Mutations in a nanobody directed at a ribonuclease P protein

The target is the protein component of ribonuclease P from a Calditrichota bacterium: MDNRPAKRFKLPRSIMIKKSGDIKYLLSRGKKISGPTVNLYLRTASEIGVAVLTPKRIGKAYQRNKMKRLIREIYRKNPTWFSGKKVIFLIKRLNADYAGLEREIGQMVQQR

The starting binder is a nanobody (VHH) of 112 residues: EVQLVESGGGLVQAGGSLRLSCVASGIIDSSSYMAWYRQPPGNERDWVATIYRGVTTYADSVKGRFTVSRDNAKNTLYLQMNSLEPEDTATYYCWDLYRNIWGQGTLVTVSS

Structure prediction before any mutation:
Amino acid sequence: MDNRPAKRFKLPRSIMIKKSGDIKYLLSRGKKISGPTVNLYLRTASEIGVAVLTPKRIGKAYQRNKMKRLIREIYRKNPTWFSGKKVIFLIKRLNADYAGLEREIGQMVQQR
Amino acid sequence: EVQLVESGGGLVQAGGSLRLSCVASGIIDSSSYMAWYRQPPGNERDWVATIYRGVTTYADSVKGRFTVSRDNAKNTLYLQMNSLEPEDTATYYCWDLYRNIWGQGTLVTVSS
Repeated sequence: MDNRPAKRFKLPRSIMIKKSGDIKYLLSRGKKISGPTVNLYLRTASEIGVAVLTPKRIGKAYQRNKMKRLIREIYRKNPTWFSGKKVIFLIKRLNADYAGLEREIGQMVQQR
Repeated sequence: EVQLVESGGGLVQAGGSLRLSCVASGIIDSSSYMAWYRQPPGNERDWVATIYRGVTTYADSVKGRFTVSRDNAKNTLYLQMNSLEPEDTATYYCWDLYRNIWGQGTLVTVSS
């Protein structure tokens, strides 16, 4: 009974930014905030949206996929950090420390 | 199926105040991520305010003038709008992220 995940904490699939044009626009026109592990590119938009980019040079596919899952979980747990915004997380290096990543991104959001 | 219904829109003079309501046909509580958006005539929809777990966030254009709040007992989201300006003229929509549902909107017209 209690092992079912809470459905109302799952993000709708429609918020995942998939179109290359949308990603390109945000990388070129969005506000950039740089951190040790990740860069953020963000803008206020008519809908919220998120993408996580992991260049091949940072590691093997399974390592990059783990980074994507960690960043998506941080996003899901902190939805008010990016209210009204589309955001791209550009991963610059591997770092599997969830708590450290969450602190890094949280400090970046507060810097404005 | 949960529905959101906005009300409280109307004609108001610049400098005036208005309170919008968004009534949900199902339970909304502190774990609900709720937001107000607005669509000015002929323009894209803009983010206004978000409330989640008691944390509120606002677009720069409305900070200090608008307040979002929630009455969980009534399944109602509110937007208190003070010091209204003609630029606030729009159809106002409420949105539930996790259900990914929008209300039908309520028109606010601010005259000079």

Residues are numbered sequentially along each chain, with no antibody numbering scheme. The site combines the target's N-terminal stretch from Arg8 to Ile15, its loop around Ile48, and the helix and loop running from Tyr75 to Gly84. At the outset, the binder's CDR3 faces the first two regions, and CDR2 lies mainly against the third. CDR1 reaches both ends of the site, and framework Trp47 rests on target Ser83 and Gly84.

All structures and binding effects described here, however plausible, are computed predictions and have not been measured. Each variant is built on the running best, initially the starting binder, and compared with it.

1. T57L replaces a CDR2 threonine that hydrogen-bonds to target Ser83. In predicted binding, the advantage goes to the running best. Leu57 packs against target Thr80 but cannot make the hydrogen bond, and the binder's Thr50 and Val55 lose their contacts as well. New interactions with target Ile15, Ser46 and Arg76 apparently fail to compensate, which suggests that the hydroxyl is worth more here than added hydrophobic surface.

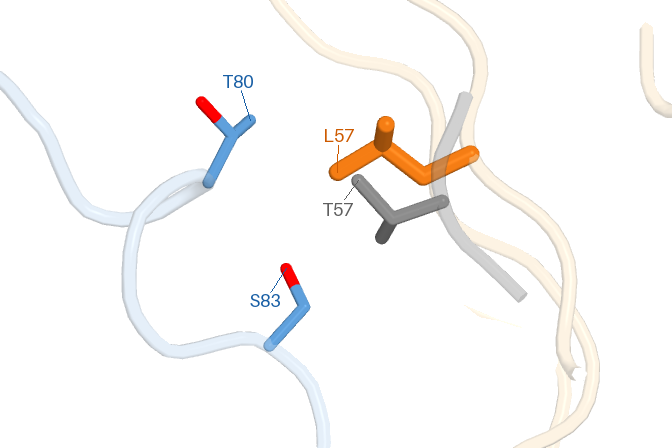
T57L is shown beside target Thr80 and Ser83, with the old side chain in gray, the new one in orange and the target's residues in blue. Dashes in these pictures mark polar contacts in a single prediction; some don't hold up in repeat predictions, and the text doesn't count them.

2. Y98W enlarges a CDR3 aromatic residue that lies against target Arg8, Phe9 and Lys10. With this mutation, predicted affinity holds roughly steady. Trp98 keeps Phe9 and Lys10 and trades Arg8 for target Leu11 and Arg76. Elsewhere, the binder gains contacts with target Ser14 and Ile15, while its Tyr33 and Thr50 lose theirs with target Ser83. Gains and losses may simply cancel, and the tyrosine is retained.

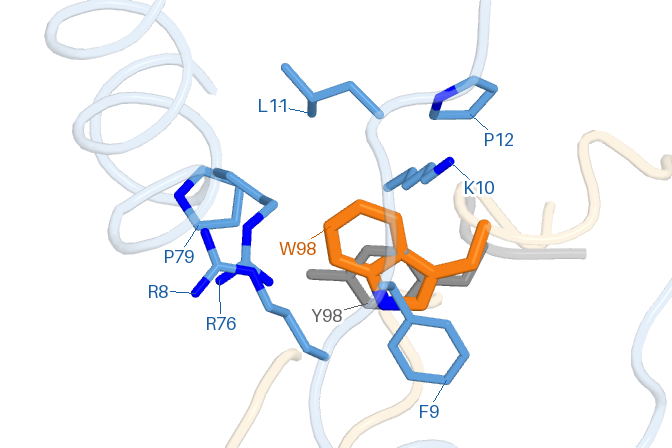
Y98W is shown with target Arg8 to Pro12, Arg76 and Pro79.

3. Y52L and V55Q alter CDR2, where Tyr52 covers target Pro79 and Thr80, and Val55 also touches Thr80. Versus the running best, this variant is predicted to be a far weaker binder. No reliable placement on the target emerges. Removing a flat ring and making a small hydrophobic neighbour polar could each disturb the packing on this helix, and their effects cannot be separated.

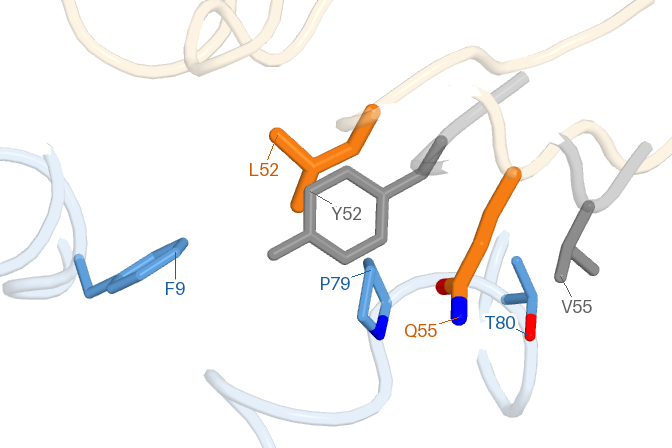
Y52L and V55Q are shown with target Phe9, Pro79 and Thr80.

4. N100I changes a CDR3 asparagine that rests against target Pro12. The predicted binding is greatly weakened relative to the running best. The variant has no dependable bound arrangement, so its contacts cannot be read. A branched hydrocarbon might seem a good partner for proline, but with target Ser14 nearby, this position may need a polar amide.

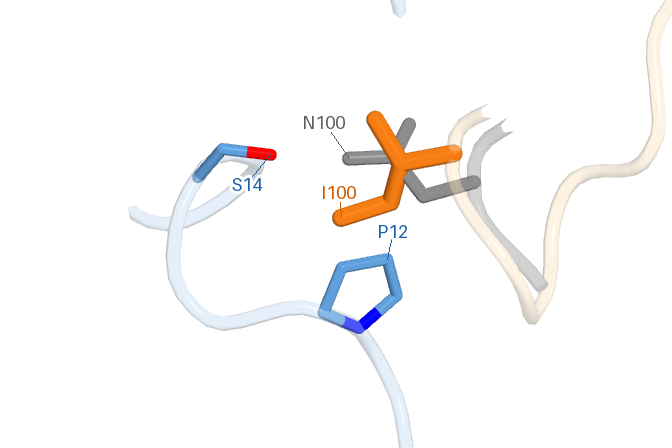
N100I is shown with target Pro12 and Ser14.

5. Y33K and Y52P replace two tyrosines, in CDR1 and CDR2, that both pack on target Pro79 and Thr80; Tyr33 also hydrogen-bonds to target Ser83. The prediction favors the running best by a wide margin. The complex is left without a well-defined geometry. Both rings are gone, lysine brings positive charge toward an already basic protein, and proline may distort CDR2, so several causes are possible.

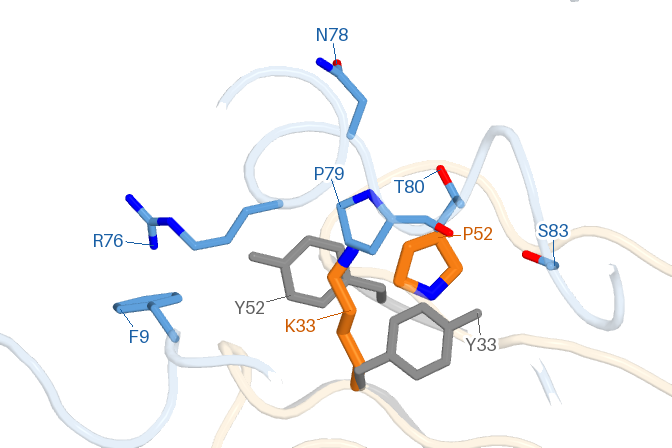
Y33K and Y52P are shown with target residues including Pro79, Thr80 and Ser83.

6. T50G removes a CDR2 side chain that touches target Ser83. The binder's predicted affinity rises, and the variant becomes the running best. Gly50 makes no persistent contact, but the nanobody shifts on the target. Its Tyr52 now reaches target Lys77, its Thr57 packs on target Thr80, and its Tyr98 hydrogen-bonds to target Arg76. In exchange, binder Val55 leaves Thr80, and binder Leu97 leaves target Pro12 and Ile48. The threonine may have been obstructing a better overall fit.

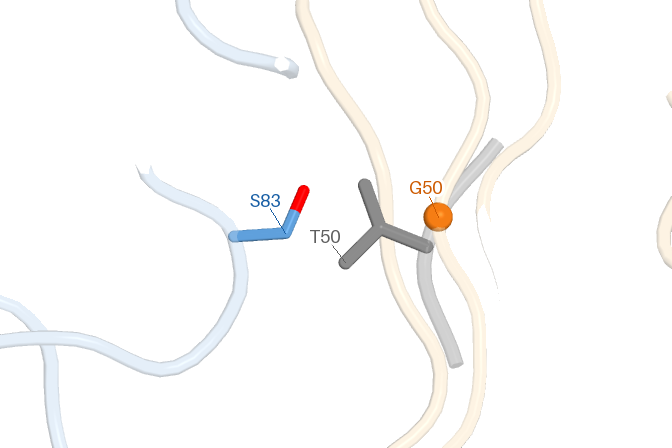
T50G is shown with target Ser83.

7. T57F acts on the CDR2 threonine that now both packs on target Thr80 and hydrogen-bonds to target Ser83. This variant is expected to bind much more weakly than the running best. No convincing docked position is found. Like leucine, phenylalanine lacks a hydroxyl, and its greater bulk is probably hard to accommodate.

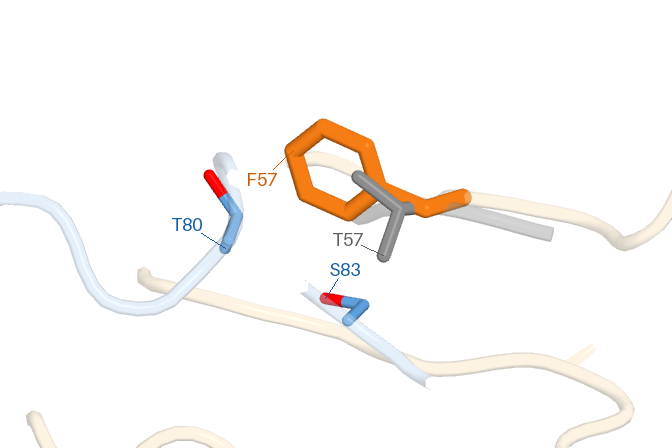
T57F is shown with target Thr80 and Ser83.

8. S31D and W95F change CDR1 Ser31, which by now has no stable target contact, and CDR3 Trp95, which packs on target Ile48. Predicted binding improves relative to the running best, and both mutations are carried forward. Phe95 keeps the Ile48 contact, Asp31 has no lasting partner, and the binder's framework Trp102 gains contact with target Glu47. The smaller ring may let that loop settle closer, or the aspartate may help through long-range attraction to the basic target. Neither mutation is tested alone, so neither can take the credit.

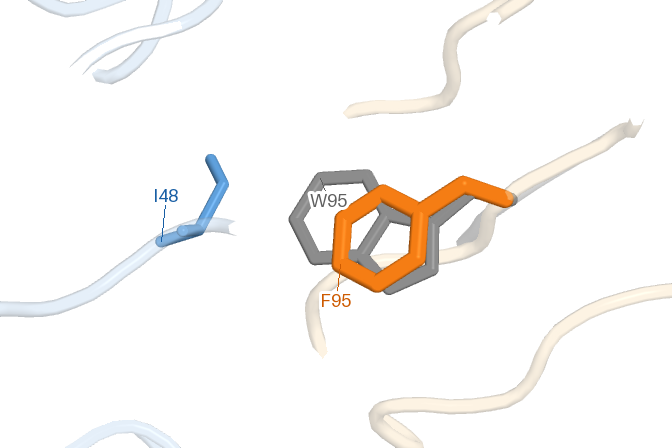
W95F is shown with target Ile48.

9. T57D puts a carboxylate in place of the CDR2 threonine that engages target Thr80 and Ser83. The running best has a large advantage in predicted binding. Asp57 only grazes those two residues, and binder Trp102 loses target Glu47. Polarity alone is evidently insufficient. Taken with the leucine and phenylalanine variants, this suggests a need for a small, neutral side chain that can both pack and hydrogen-bond.

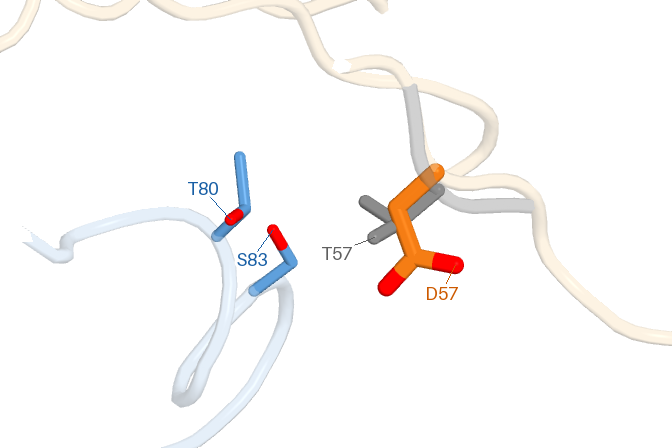
T57D is shown with target Thr80 and Ser83.

10. L97T shortens a CDR3 leucine that packs against target Leu11 and Ile15. With this change, predicted affinity falls sharply. The modelled binder finds no trustworthy position on the target. Threonine is probably too short and too polar to cover these two hydrophobic side chains.

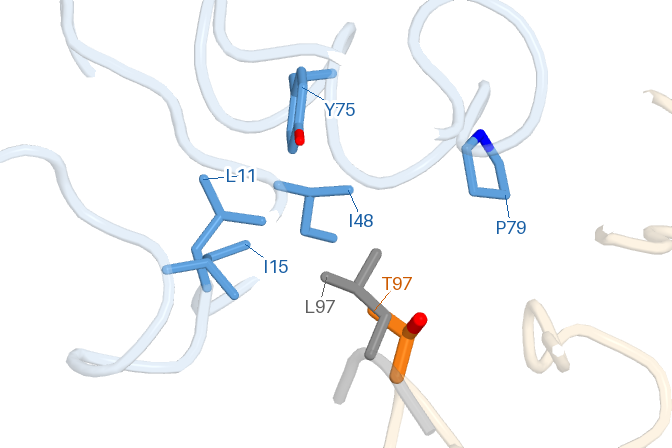
L97T is shown with target Leu11, Ile15, Ile48, Tyr75 and Pro79.

11. Y52E replaces the CDR2 ring that lies on target Lys77 and Pro79. Versus the running best, the variant is predicted to be much the weaker binder. Its orientation on the target is unresolved. Although glutamate could in principle pair with the lysine, the result suggests that this position serves to pack against the proline and the lysine's hydrocarbon stem, a task better suited to a ring.

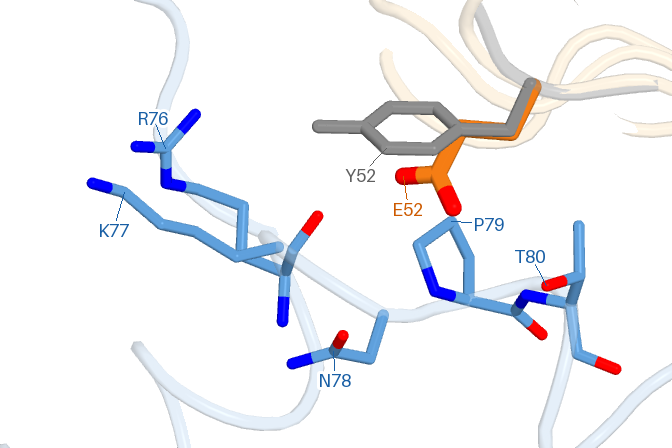
Y52E is shown with target Arg76 to Thr80.

12. Y33F removes only the hydroxyl from the CDR1 tyrosine that packs on target Pro79 and Thr80 and hydrogen-bonds to target Ser83. Computed binding is severely weakened relative to the running best. No credible complex is obtained, even though the ring remains. The hydroxyl, presumably through its bond to Ser83, appears important for holding this arrangement.

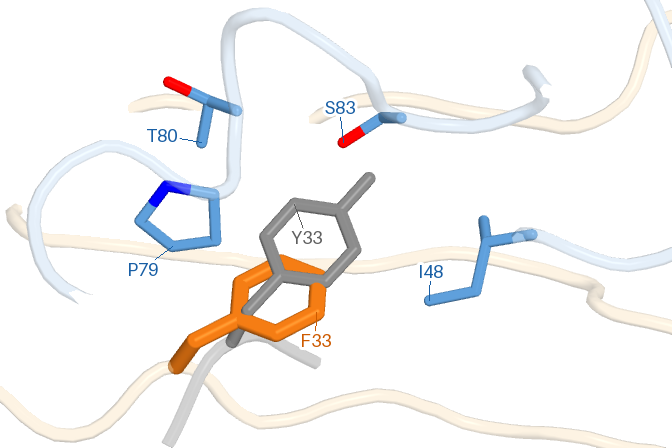
Y33F is shown with target Ile48, Pro79, Thr80 and Ser83.

13. L97Y introduces an aromatic ring where the CDR3 leucine meets target Leu11 and Ile15. The predicted advantage lies heavily with the running best. Tyr97 keeps Leu11 and reaches target Ile48, Tyr75 and Pro79, but gives up Ile15. Meanwhile, binder Tyr52 exchanges target Lys77 for Thr80, and binder Thr57 loses both target Thr80 and Ser83. The larger side chain seems to win its own contacts by displacing CDR2. Together with the threonine variant, it points to a medium-sized hydrophobic residue here.

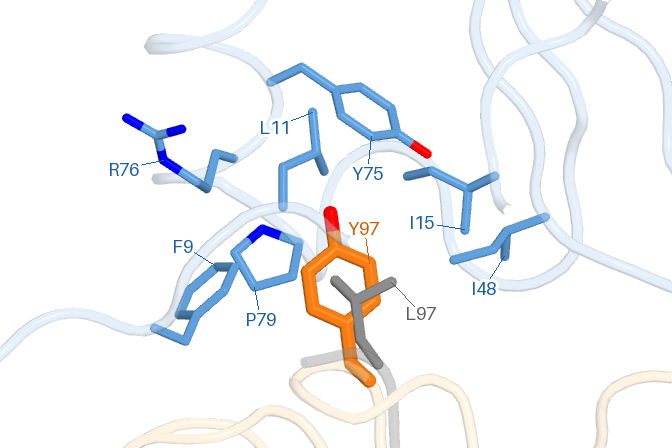
L97Y is shown with target residues including Leu11, Ile15, Ile48, Tyr75 and Pro79.

14. Y52D and Y98L replace CDR2 Tyr52, which packs on target Lys77 and Pro79, and CDR3 Tyr98. The latter packs on target Phe9 and Arg76 and hydrogen-bonds to both the backbone and side chain of that arginine. The pair causes a steep drop in predicted affinity. The binding geometry becomes uncertain. Aspartate may share the shortcoming of glutamate at position 52, and leucine cannot make the tyrosine's side-chain hydrogen bonds, but the share due to each is unknown.

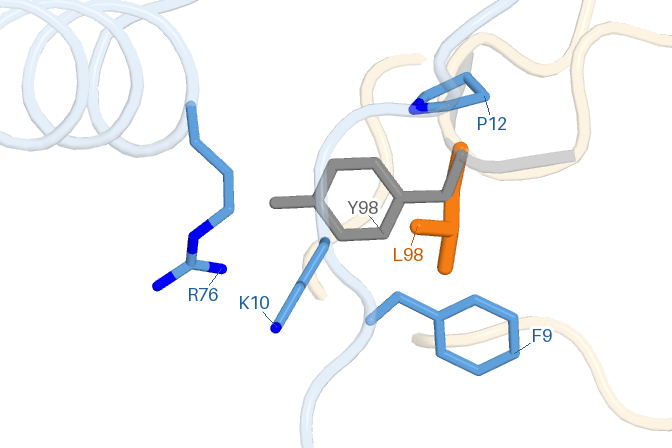
Y98L is shown with target Phe9, Lys10, Pro12 and Arg76.

15. Y33F and Y98W are combined, altering the CDR1 tyrosine on target Pro79, Thr80 and Ser83 and the CDR3 tyrosine on target Phe9 and Arg76. This variant is expected to bind far less well than the running best. It has no reliable bound structure. Y33F alone behaves similarly and could account for the result. Tryptophan offers no evident rescue, and its earlier neutral effect need not hold after the binder's shift.

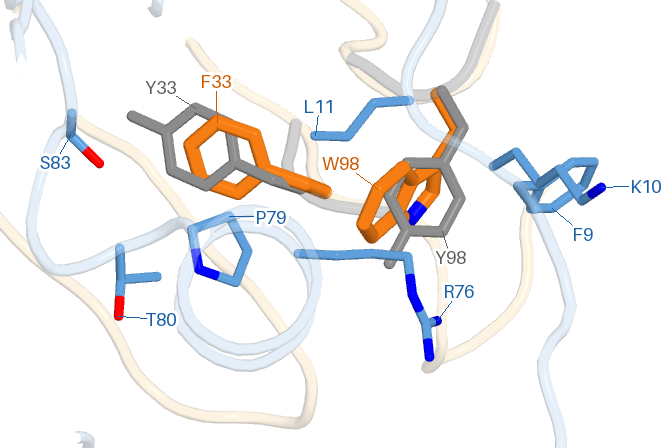
Y33F and Y98W are shown with target residues including Phe9, Arg76, Pro79 and Ser83.

16. F95L exchanges the CDR3 ring on target Ile48 for an aliphatic side chain. Predicted binding is weakened relative to the running best. Leu95 still packs on Ile48, and no other contact changes, so the contacts do not explain the loss. A flat ring may fill the space more completely or support CDR3 better.

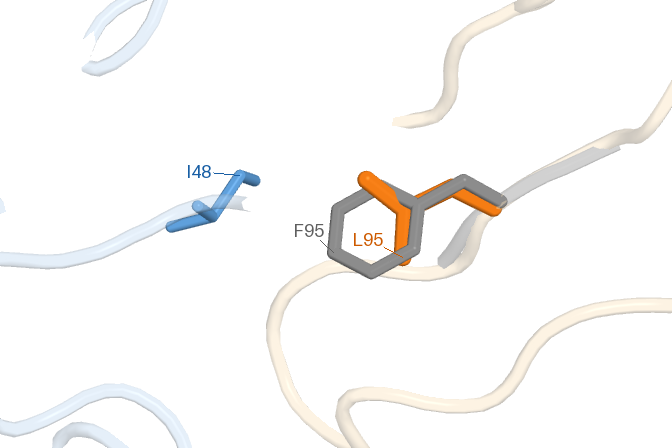
F95L is shown with target Ile48.

17. Y33S puts a small polar residue in place of the CDR1 tyrosine that spans target Pro79, Thr80 and Ser83. In predicted binding, the running best is far ahead. The variant cannot be placed on the target with any certainty. Serine has a hydroxyl but probably lacks the reach and the packing surface to use it here. Since phenylalanine also fares poorly, ring and hydroxyl appear to be needed together.

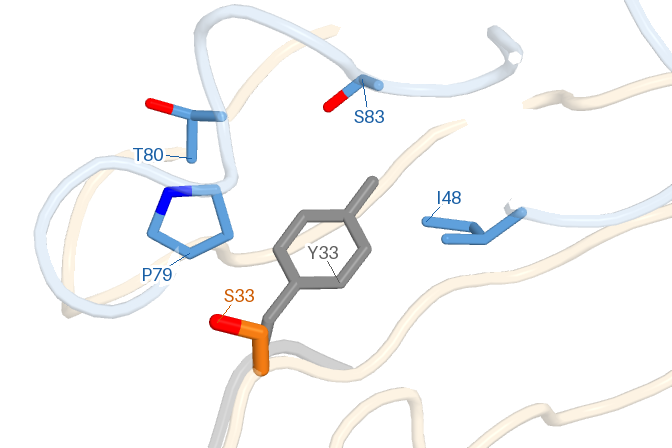
Y33S is shown with target Ile48, Pro79, Thr80 and Ser83.

18. Y52H substitutes a smaller, polar ring for the CDR2 tyrosine on target Lys77 and Pro79. Predicted affinity rises, and the variant becomes the running best. His52 keeps both contacts, while binder Tyr98 loses its hydrogen bond to the backbone of target Arg76 but keeps the one to the side chain. The contacts do not account for the gain. A compact ring may fit more comfortably while preserving the flat surface that the other replacements at this position lack.

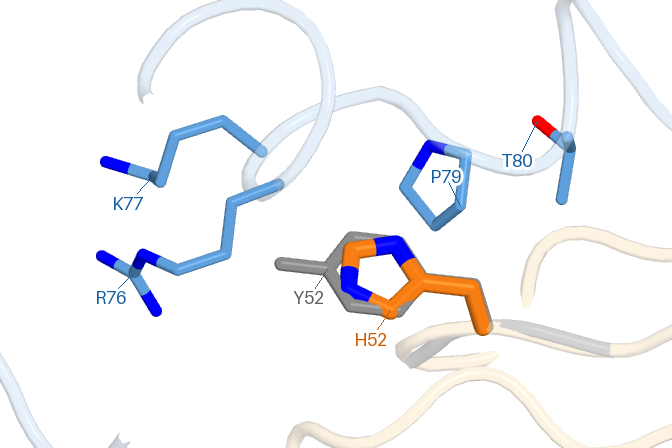
Y52H is shown with target Arg76, Lys77, Pro79 and Thr80.

The best design overall carries S31D, T50G, Y52H and W95F. It is predicted to bind far more strongly than the starting nanobody, with a confidently modelled interface.

Its sequence is: EVQLVESGGGLVQAGGSLRLSCVASGIIDSDSYMAWYRQPPGNERDWVAGIHRGVTTYADSVKGRFTVSRDNAKNTLYLQMNSLEPEDTATYYCFDLYRNIWGQGTLVTVSS

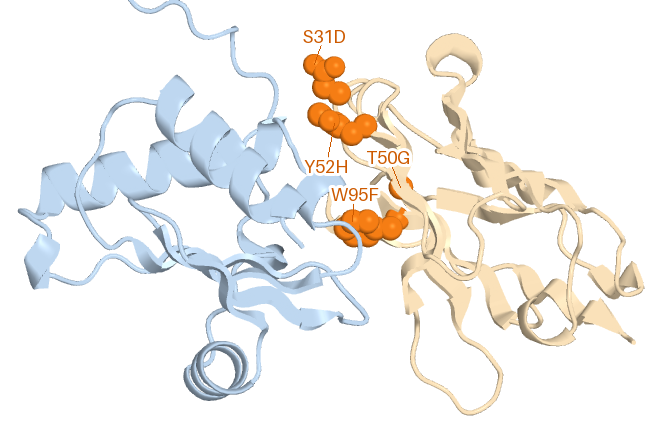
The final complex is shown with the target in pale blue, the binder in pale orange and the side chains that differ from the start as orange spheres.

Against the target's Lys77 to Ser83 segment, the predictions favor a tyrosine at binder position 33, a ring at 52 with histidine preferred, and a threonine at 57. Tyr33 and Thr57 each combine packing with a hydrogen bond to target Ser83, and glycine at binder position 50 appears to leave room for this face to settle.

In CDR3, they favor phenylalanine over leucine at 95 against target Ile48, and leucine at 97 against target Leu11 and Ile15. An aromatic residue suits 98, where tyrosine engages target Phe9 and Arg76. Asparagine suits 100, where it ends up packing on target Pro12 and Ile15 and hydrogen-bonding to target Ser14. The framework completes the modelled interface, with Tyr37 and Arg45 on target Ser46, Trp47 on target Ser83 and Gly84, and Trp102 on target Glu47, although these positions are untested.

The predictions disfavor losing either the ring or the hydroxyl at binder position 33, larger hydrophobic residues at 57, threonine or tyrosine at 97, and isoleucine at 100. They also disfavor acidic side chains at 52 and 57, despite the target's positive charge. On the whole, they favor side chains sized to their place, with the hydrogen bonds to target Ser83 preserved.